Q: The target is the ubiquinone/menaquinone biosynthesis C-methylase UbiE from Bacillales.

Target sequence: MTCIDLSGEMVRHCKEKGLNASVMDFYQLEFPDYSFDAVYALNCLLHVPKQELGQVLAEIRRVLKPNGLFYMGVYGGRDSEGIWENDVCEPKRFFSFYTDSAIQEAVKPYFKLDSYRIVPLQQDELHFQSLILIP

Starting minibinder: QEKSKEGEVVVPGLGHNSSIMVVIKNKNKLILIALFVYSDKIKSAIFKLKGEDMYIIYTDINGKKHKYKAKTFREFAEVLEKVFIQ

A: All structures and effects on binding here come from a prediction model, so they are presumably sensible guesses, not measurements.

Q: What happens with these binder replacements: I to V at position 20, V to L at 22, L to Y at 35 and F to I at 73?

A: Predicted affinity is about the same, so the starting design remains the reference. Binder L22 and Y35 gain side-chain contact with target Y40 and T2, respectively, while the smaller V20 and I73 stop packing against target L42 and D37. The backbone hydrogen bonds survive, and the gains and losses may cancel.

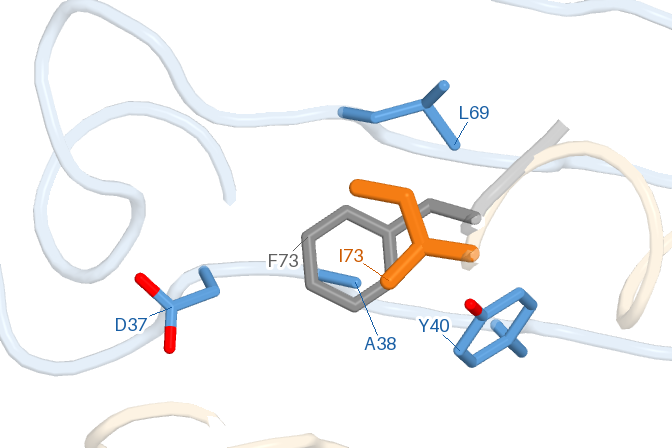
F to I at position 73 near target D37, A38, Y40 and L69, with the old side chain gray, the new one orange and target residues blue. In every panel, a dashed line is a polar contact in that particular model; the text counts only contacts that most of the models share.

Q: What about V to L at position 23?

A: This variant is predicted to bind more tightly and becomes the reference. Like valine, leucine rests against target F36 and V39, but its longer reach may fill this hydrophobic patch better. The pose also shifts, bringing binder I31 against target F36 and binder I33 against target M24, so the benefit may be spread out.

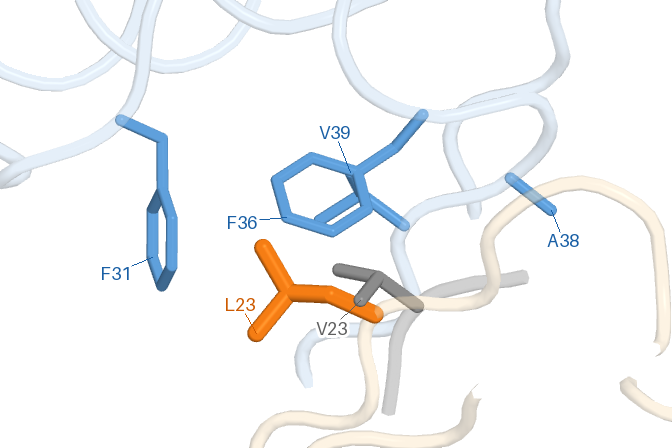
V to L at position 23, beside target F31, F36 and V39.

Q: And I to F at position 20, R to Y at 74, A to L at 77 and L to F at 80?

A: The modelled interaction gets much weaker. Binder F20 still meets target L42, but Y74 trades a salt bridge with target D114 for a hydrogen bond. Binder L77 leaves target Y40, F80 spreads across target Y40, L42 and Y71, and binder F73 loses its backbone hydrogen bond to target Y40. The added bulk may keep the helix from seating properly.

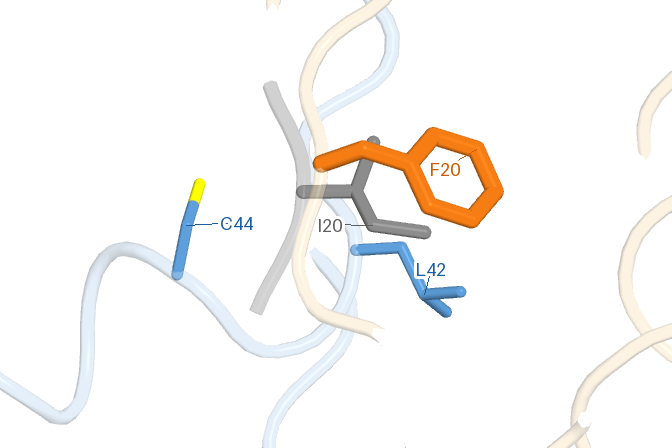
I to F at position 20, near target L42 and C44.

Q: How about S to N at position 18, L to F at 35, L to S at 80 and F to Q at 84?

A: Predicted affinity decreases sharply. The pose moves, position 18 stays peripheral, and position 35 loses its packing with target F26 and C44. Binder S80 hydrogen-bonds to target Y40, while Q84 leaves target L42 and bonds to target N43 and Y75. These polar contacts may be poor compensation for lost hydrophobic surface.

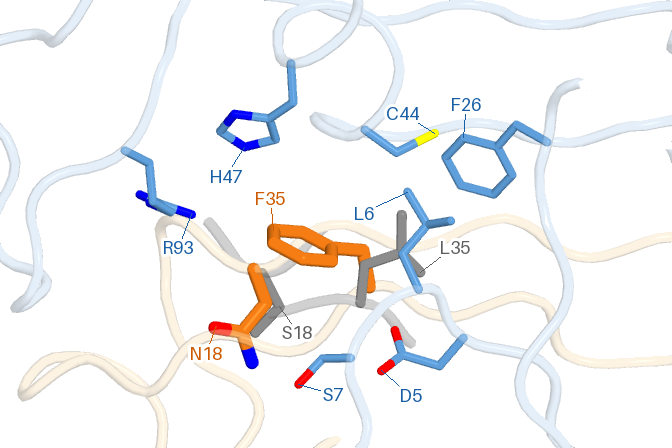
L to F at position 35 and S to N at 18, with target residues including S7, F26 and C44.

Q: What does E to D at position 81 do?

A: The predicted effect is negative. Aspartate keeps the hydrogen bonds to target Y71 and S130 and the salt bridge to target R117, but no longer lies against target F128. Since the charge is unchanged, the shorter side chain may simply reach its partners less comfortably.

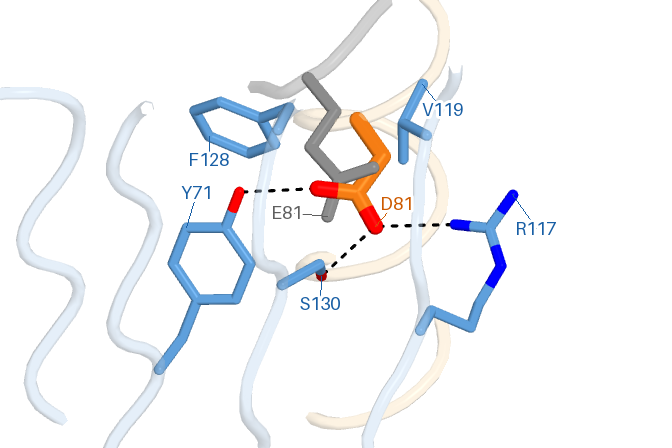
E to D at position 81, among target Y71, R117, F128 and S130.

Q: Suppose a variant has L to F at position 23, K to S at 27, L to F at 35 and R to E at 74?

A: It is predicted to bind about as tightly as the reference, which stays. Binder F23 adds contact with target F31, F35 adds target I4, and S27 has no lasting partner. Binder E74 puts a negative charge near target D114 where a salt bridge was. Extra packing may offset that repulsion, or the bridge may matter little.

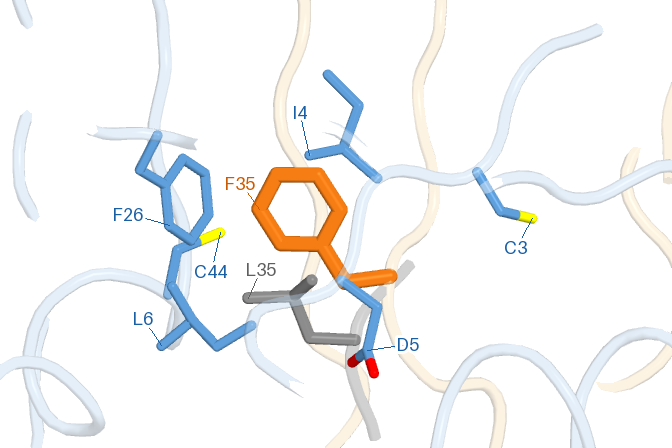
L to F at position 35, near target I4, F26 and C44.

Q: And V to L at position 22 on its own?

A: The predicted effect is neutral, and valine is kept. Both residues touch target Y40 and pair with its backbone. That strand pairing uses main-chain atoms, so a longer side chain apparently adds little.

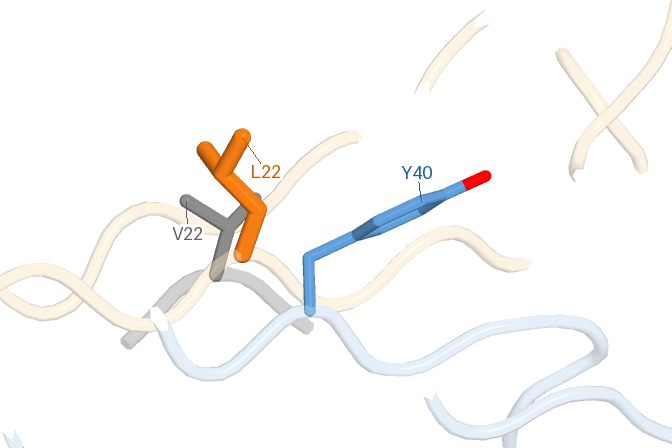
V to L at position 22, next to target Y40.

Q: What about S to A at position 39?

A: Predicted affinity hardly moves, and serine stays. Neither residue makes a persistent target contact from this loop, so the hydroxyl seems dispensable.

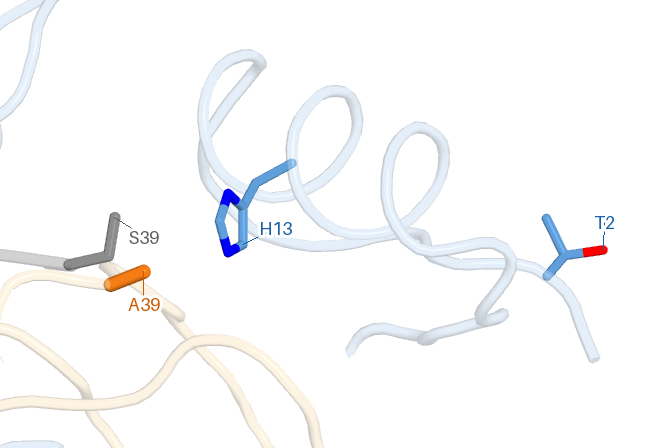
S to A at position 39, with target T2 and H13.

Q: What comes of Y to F at position 38, D to F at 40, A to L at 77 and I to K at 85?

A: This variant is predicted to bind far more weakly. Its placement on the target is too uncertain for new contacts to explain why. In the reference, binder Y38 touches target M1 and V88, D40 has no regular partner, A77 sits against target Y40 and Y71, and I85 meets target L42 and F128. Crowding at 77 or charge at 85 could be responsible.

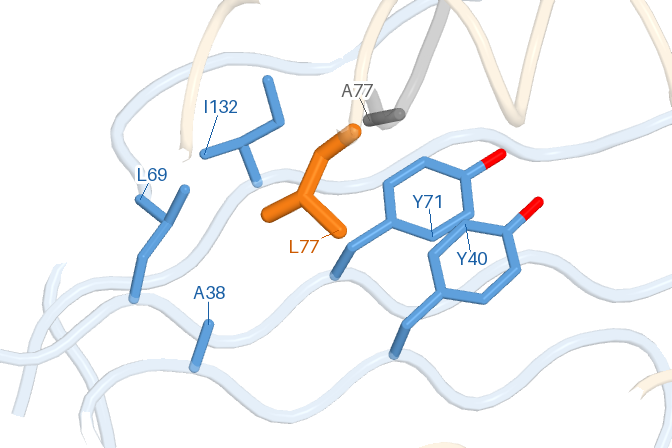
A to L at position 77, with target Y40, Y71 and I132.

Q: How does Q to L at position 1 fare?

A: The modelled interaction is about as strong as before, so glutamine stays. Where glutamine has no stable contact, leucine reaches target C3 in a shifted pose. A contact from a presumably flexible chain end may be worth little.

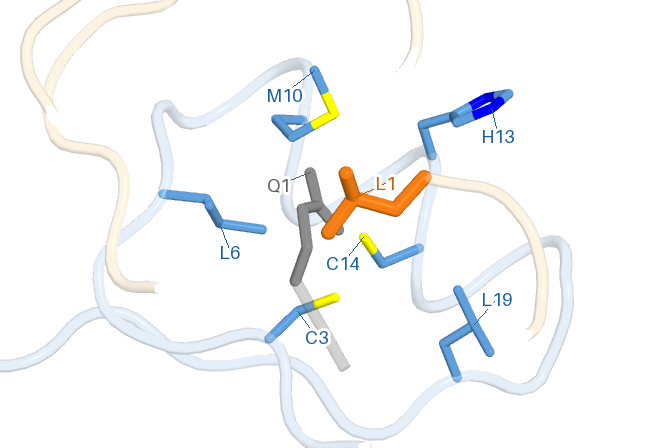
Q to L at position 1 near target C3, with the old binder laid onto the new pose.

Q: What about K to V at position 3, V to N at 11, A to R at 34 and F to Y at 73?

A: Predicted affinity increases, and all four replacements join L23 in the new reference. Positions 3 and 11 have no consistent target contact before or after. Unlike the previous reference's alanine, binder R34 lies against target D5, F26 and C44 and forms a salt bridge with that aspartate. Binder Y73 keeps phenylalanine's contacts with target D37, A38 and Y40. The arginine is the most visible change, but this variant cannot assign it the credit.

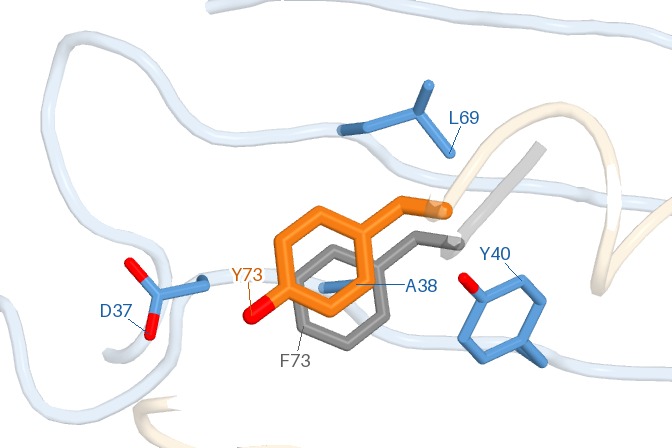
F to Y at position 73, beside target D37, A38 and Y40.

Q: And N to R at position 26, L to A at 32, L to A at 35 and F to Q at 76?

A: The modelled interaction gets weaker. Binder R26 loses the hydrogen bond to target K65 and places a like charge beside it. Position 32 stays marginal, A35 lets go of target M1, and Q76 offers target Y40 a polar amide in place of an aromatic ring. Repulsion and reduced packing could both contribute.

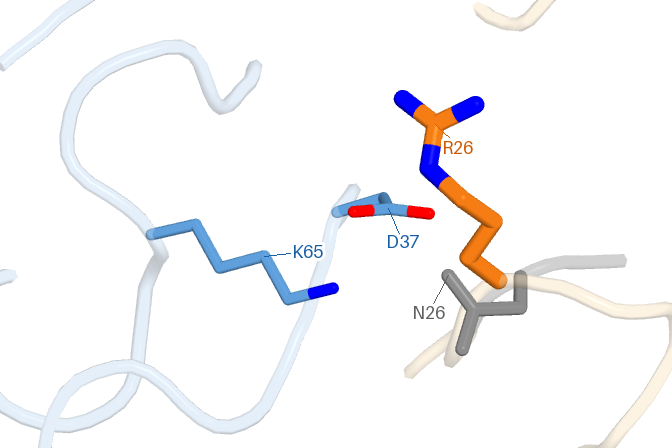
N to R at position 26, near target D37 and K65.

Q: What follows from V to A at position 22, N to Q at 26, R to P at 74 and L to Y at 80?

A: The predicted effect is strongly negative. Binder A22 and Y80 both stop packing against target Y40, Q26 loses the bond to target K65, and P74 gives up the bridge to target D114. Proline may also disturb the helix, though these causes cannot be separated.

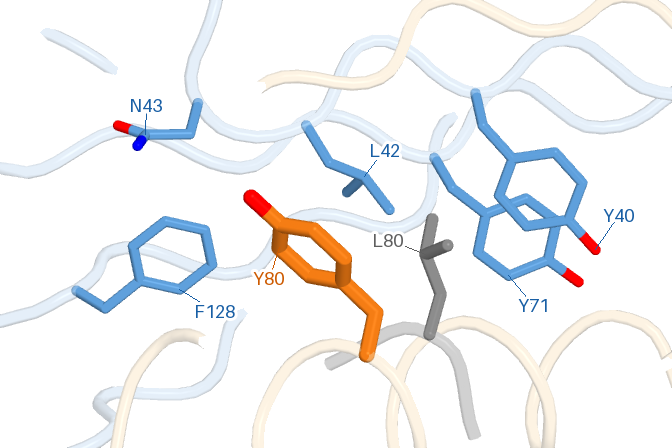
L to Y at position 80, among target Y40, L42 and Y71.

Q: What does R to V at position 34 do?

A: Predicted affinity is essentially unchanged, and arginine stays. Valine loses the salt bridge to target D5 and only grazes the target's first residues, but binder L35 takes over contact with target F26 and C44. The bridge therefore seems unnecessary, at least when a neighbour covers that patch.

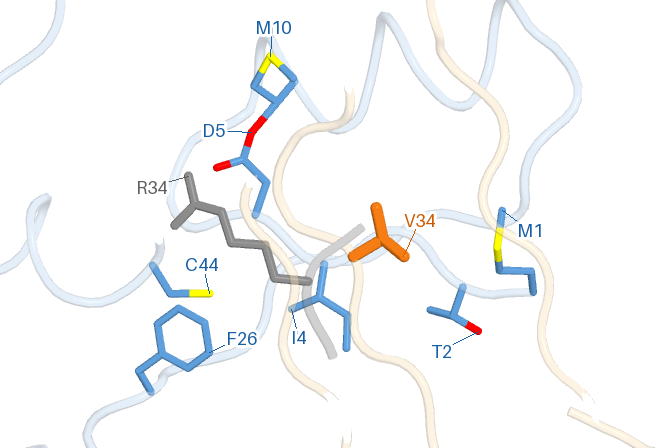
R to V at position 34, with target D5, F26 and C44.

Q: How about S to V at position 19?

A: The variant is predicted to bind much like the reference and is not carried forward. Serine's hydrogen bond to the backbone of target N43 gives way to packing against target N43 and C44, plausibly an even trade.

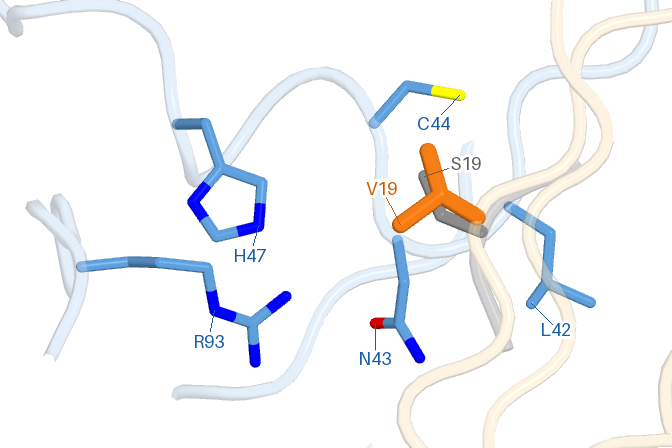
S to V at position 19, beside target N43 and C44.

Q: And I to L at position 24?

A: The modelled interaction holds steady, so isoleucine remains. Both isomers pair with the backbone of target D37 and A38 and lean on target Y40, suggesting that the branching pattern matters little here.

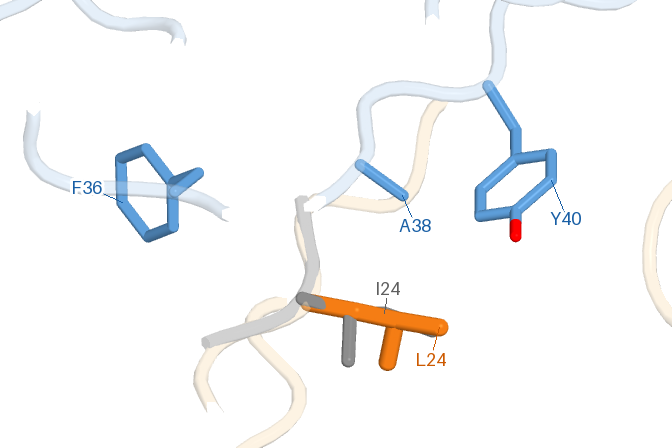
I to L at position 24, near target F36, A38 and Y40.

Q: What happens with E to Q at position 81?

A: The predicted effect is about neutral, and glutamate is kept. Glutamine loses the salt bridge to target R117 and contact with target F128, yet still hydrogen-bonds to target Y71 and S130. Aspartate also loses that phenylalanine but keeps the charge and fares worse, so length seems more important than either.

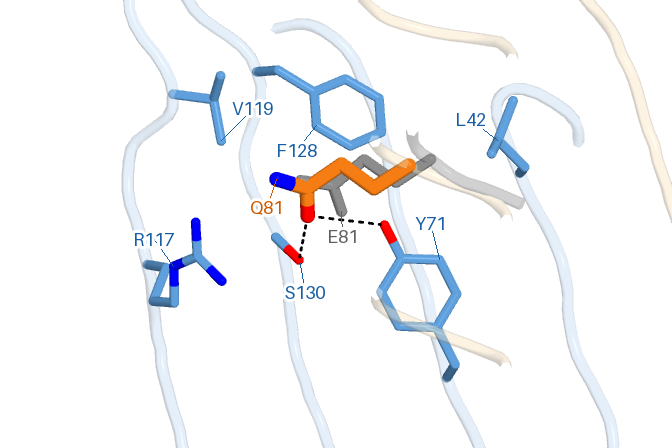
E to Q at position 81, among target Y71, R117 and S130.

Q: What about F to E at position 76?

A: Predicted affinity decreases. Glutamate still touches target Y40, but a carboxylate is probably a poorer partner for that ring and is costly to shield from water. Binder N26 also loses its bonds to target D37 and K65. The earlier variant containing Q76 fits the same preference for a nonpolar residue.

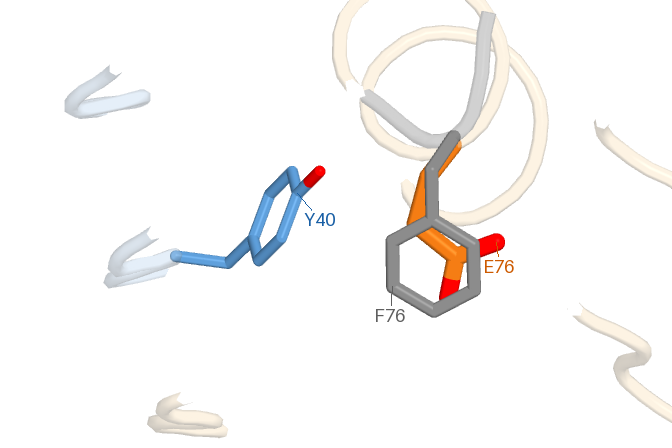
F to E at position 76, next to target Y40.

Q: Which design comes out best overall?

A: It carries K to V at position 3, V to N at 11, V to L at 23, A to R at 34 and F to Y at 73. It is predicted to bind more tightly than the start, with a confidently modelled interface.

Final sequence: QEVSKEGEVVNPGLGHNSSIMVLIKNKNKLILIRLFVYSDKIKSAIFKLKGEDMYIIYTDINGKKHKYKAKTYREFAEVLEKVFIQ

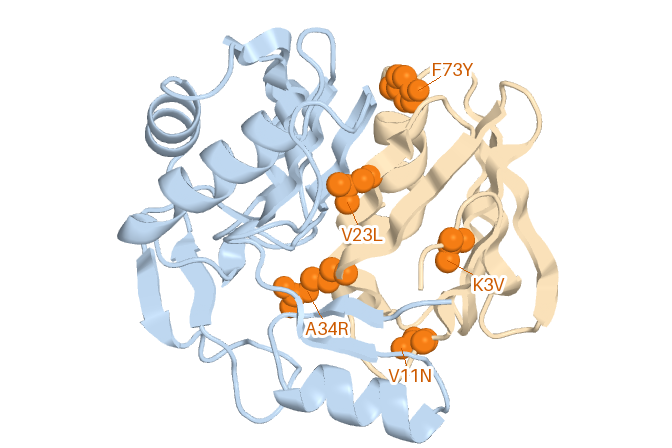
The final complex, with the target pale blue, the binder pale orange and side chains that differ from the start as orange spheres.

Q: What does this target want from a binder?

A: The predictions favor a binder strand whose positions 20, 22 and 24 pair with the target backbone between D37 and L42, with binder I33 pairing with target I4. Leucine at 23, against target F31, F36 and V39, is the only replacement that raises predicted affinity alone. Positions 19 and 34 accept quite different side chains.

On the binder helix, they favor a hydrophobic face over target Y40, L42 and Y71: phenylalanine at 76, a small alanine at 77, leucine at 80 and nonpolar residues at 84 and 85. Position 81 does best with a hydrogen-bonding side chain of glutamate's length.

They argue against shortening 81 or putting a negative charge at 76. Extra bulk at 77 or 80, polar residues on that helix face, proline at 74 and a positive charge beside target K65 also look unfavorable, though that evidence comes only from combined replacements.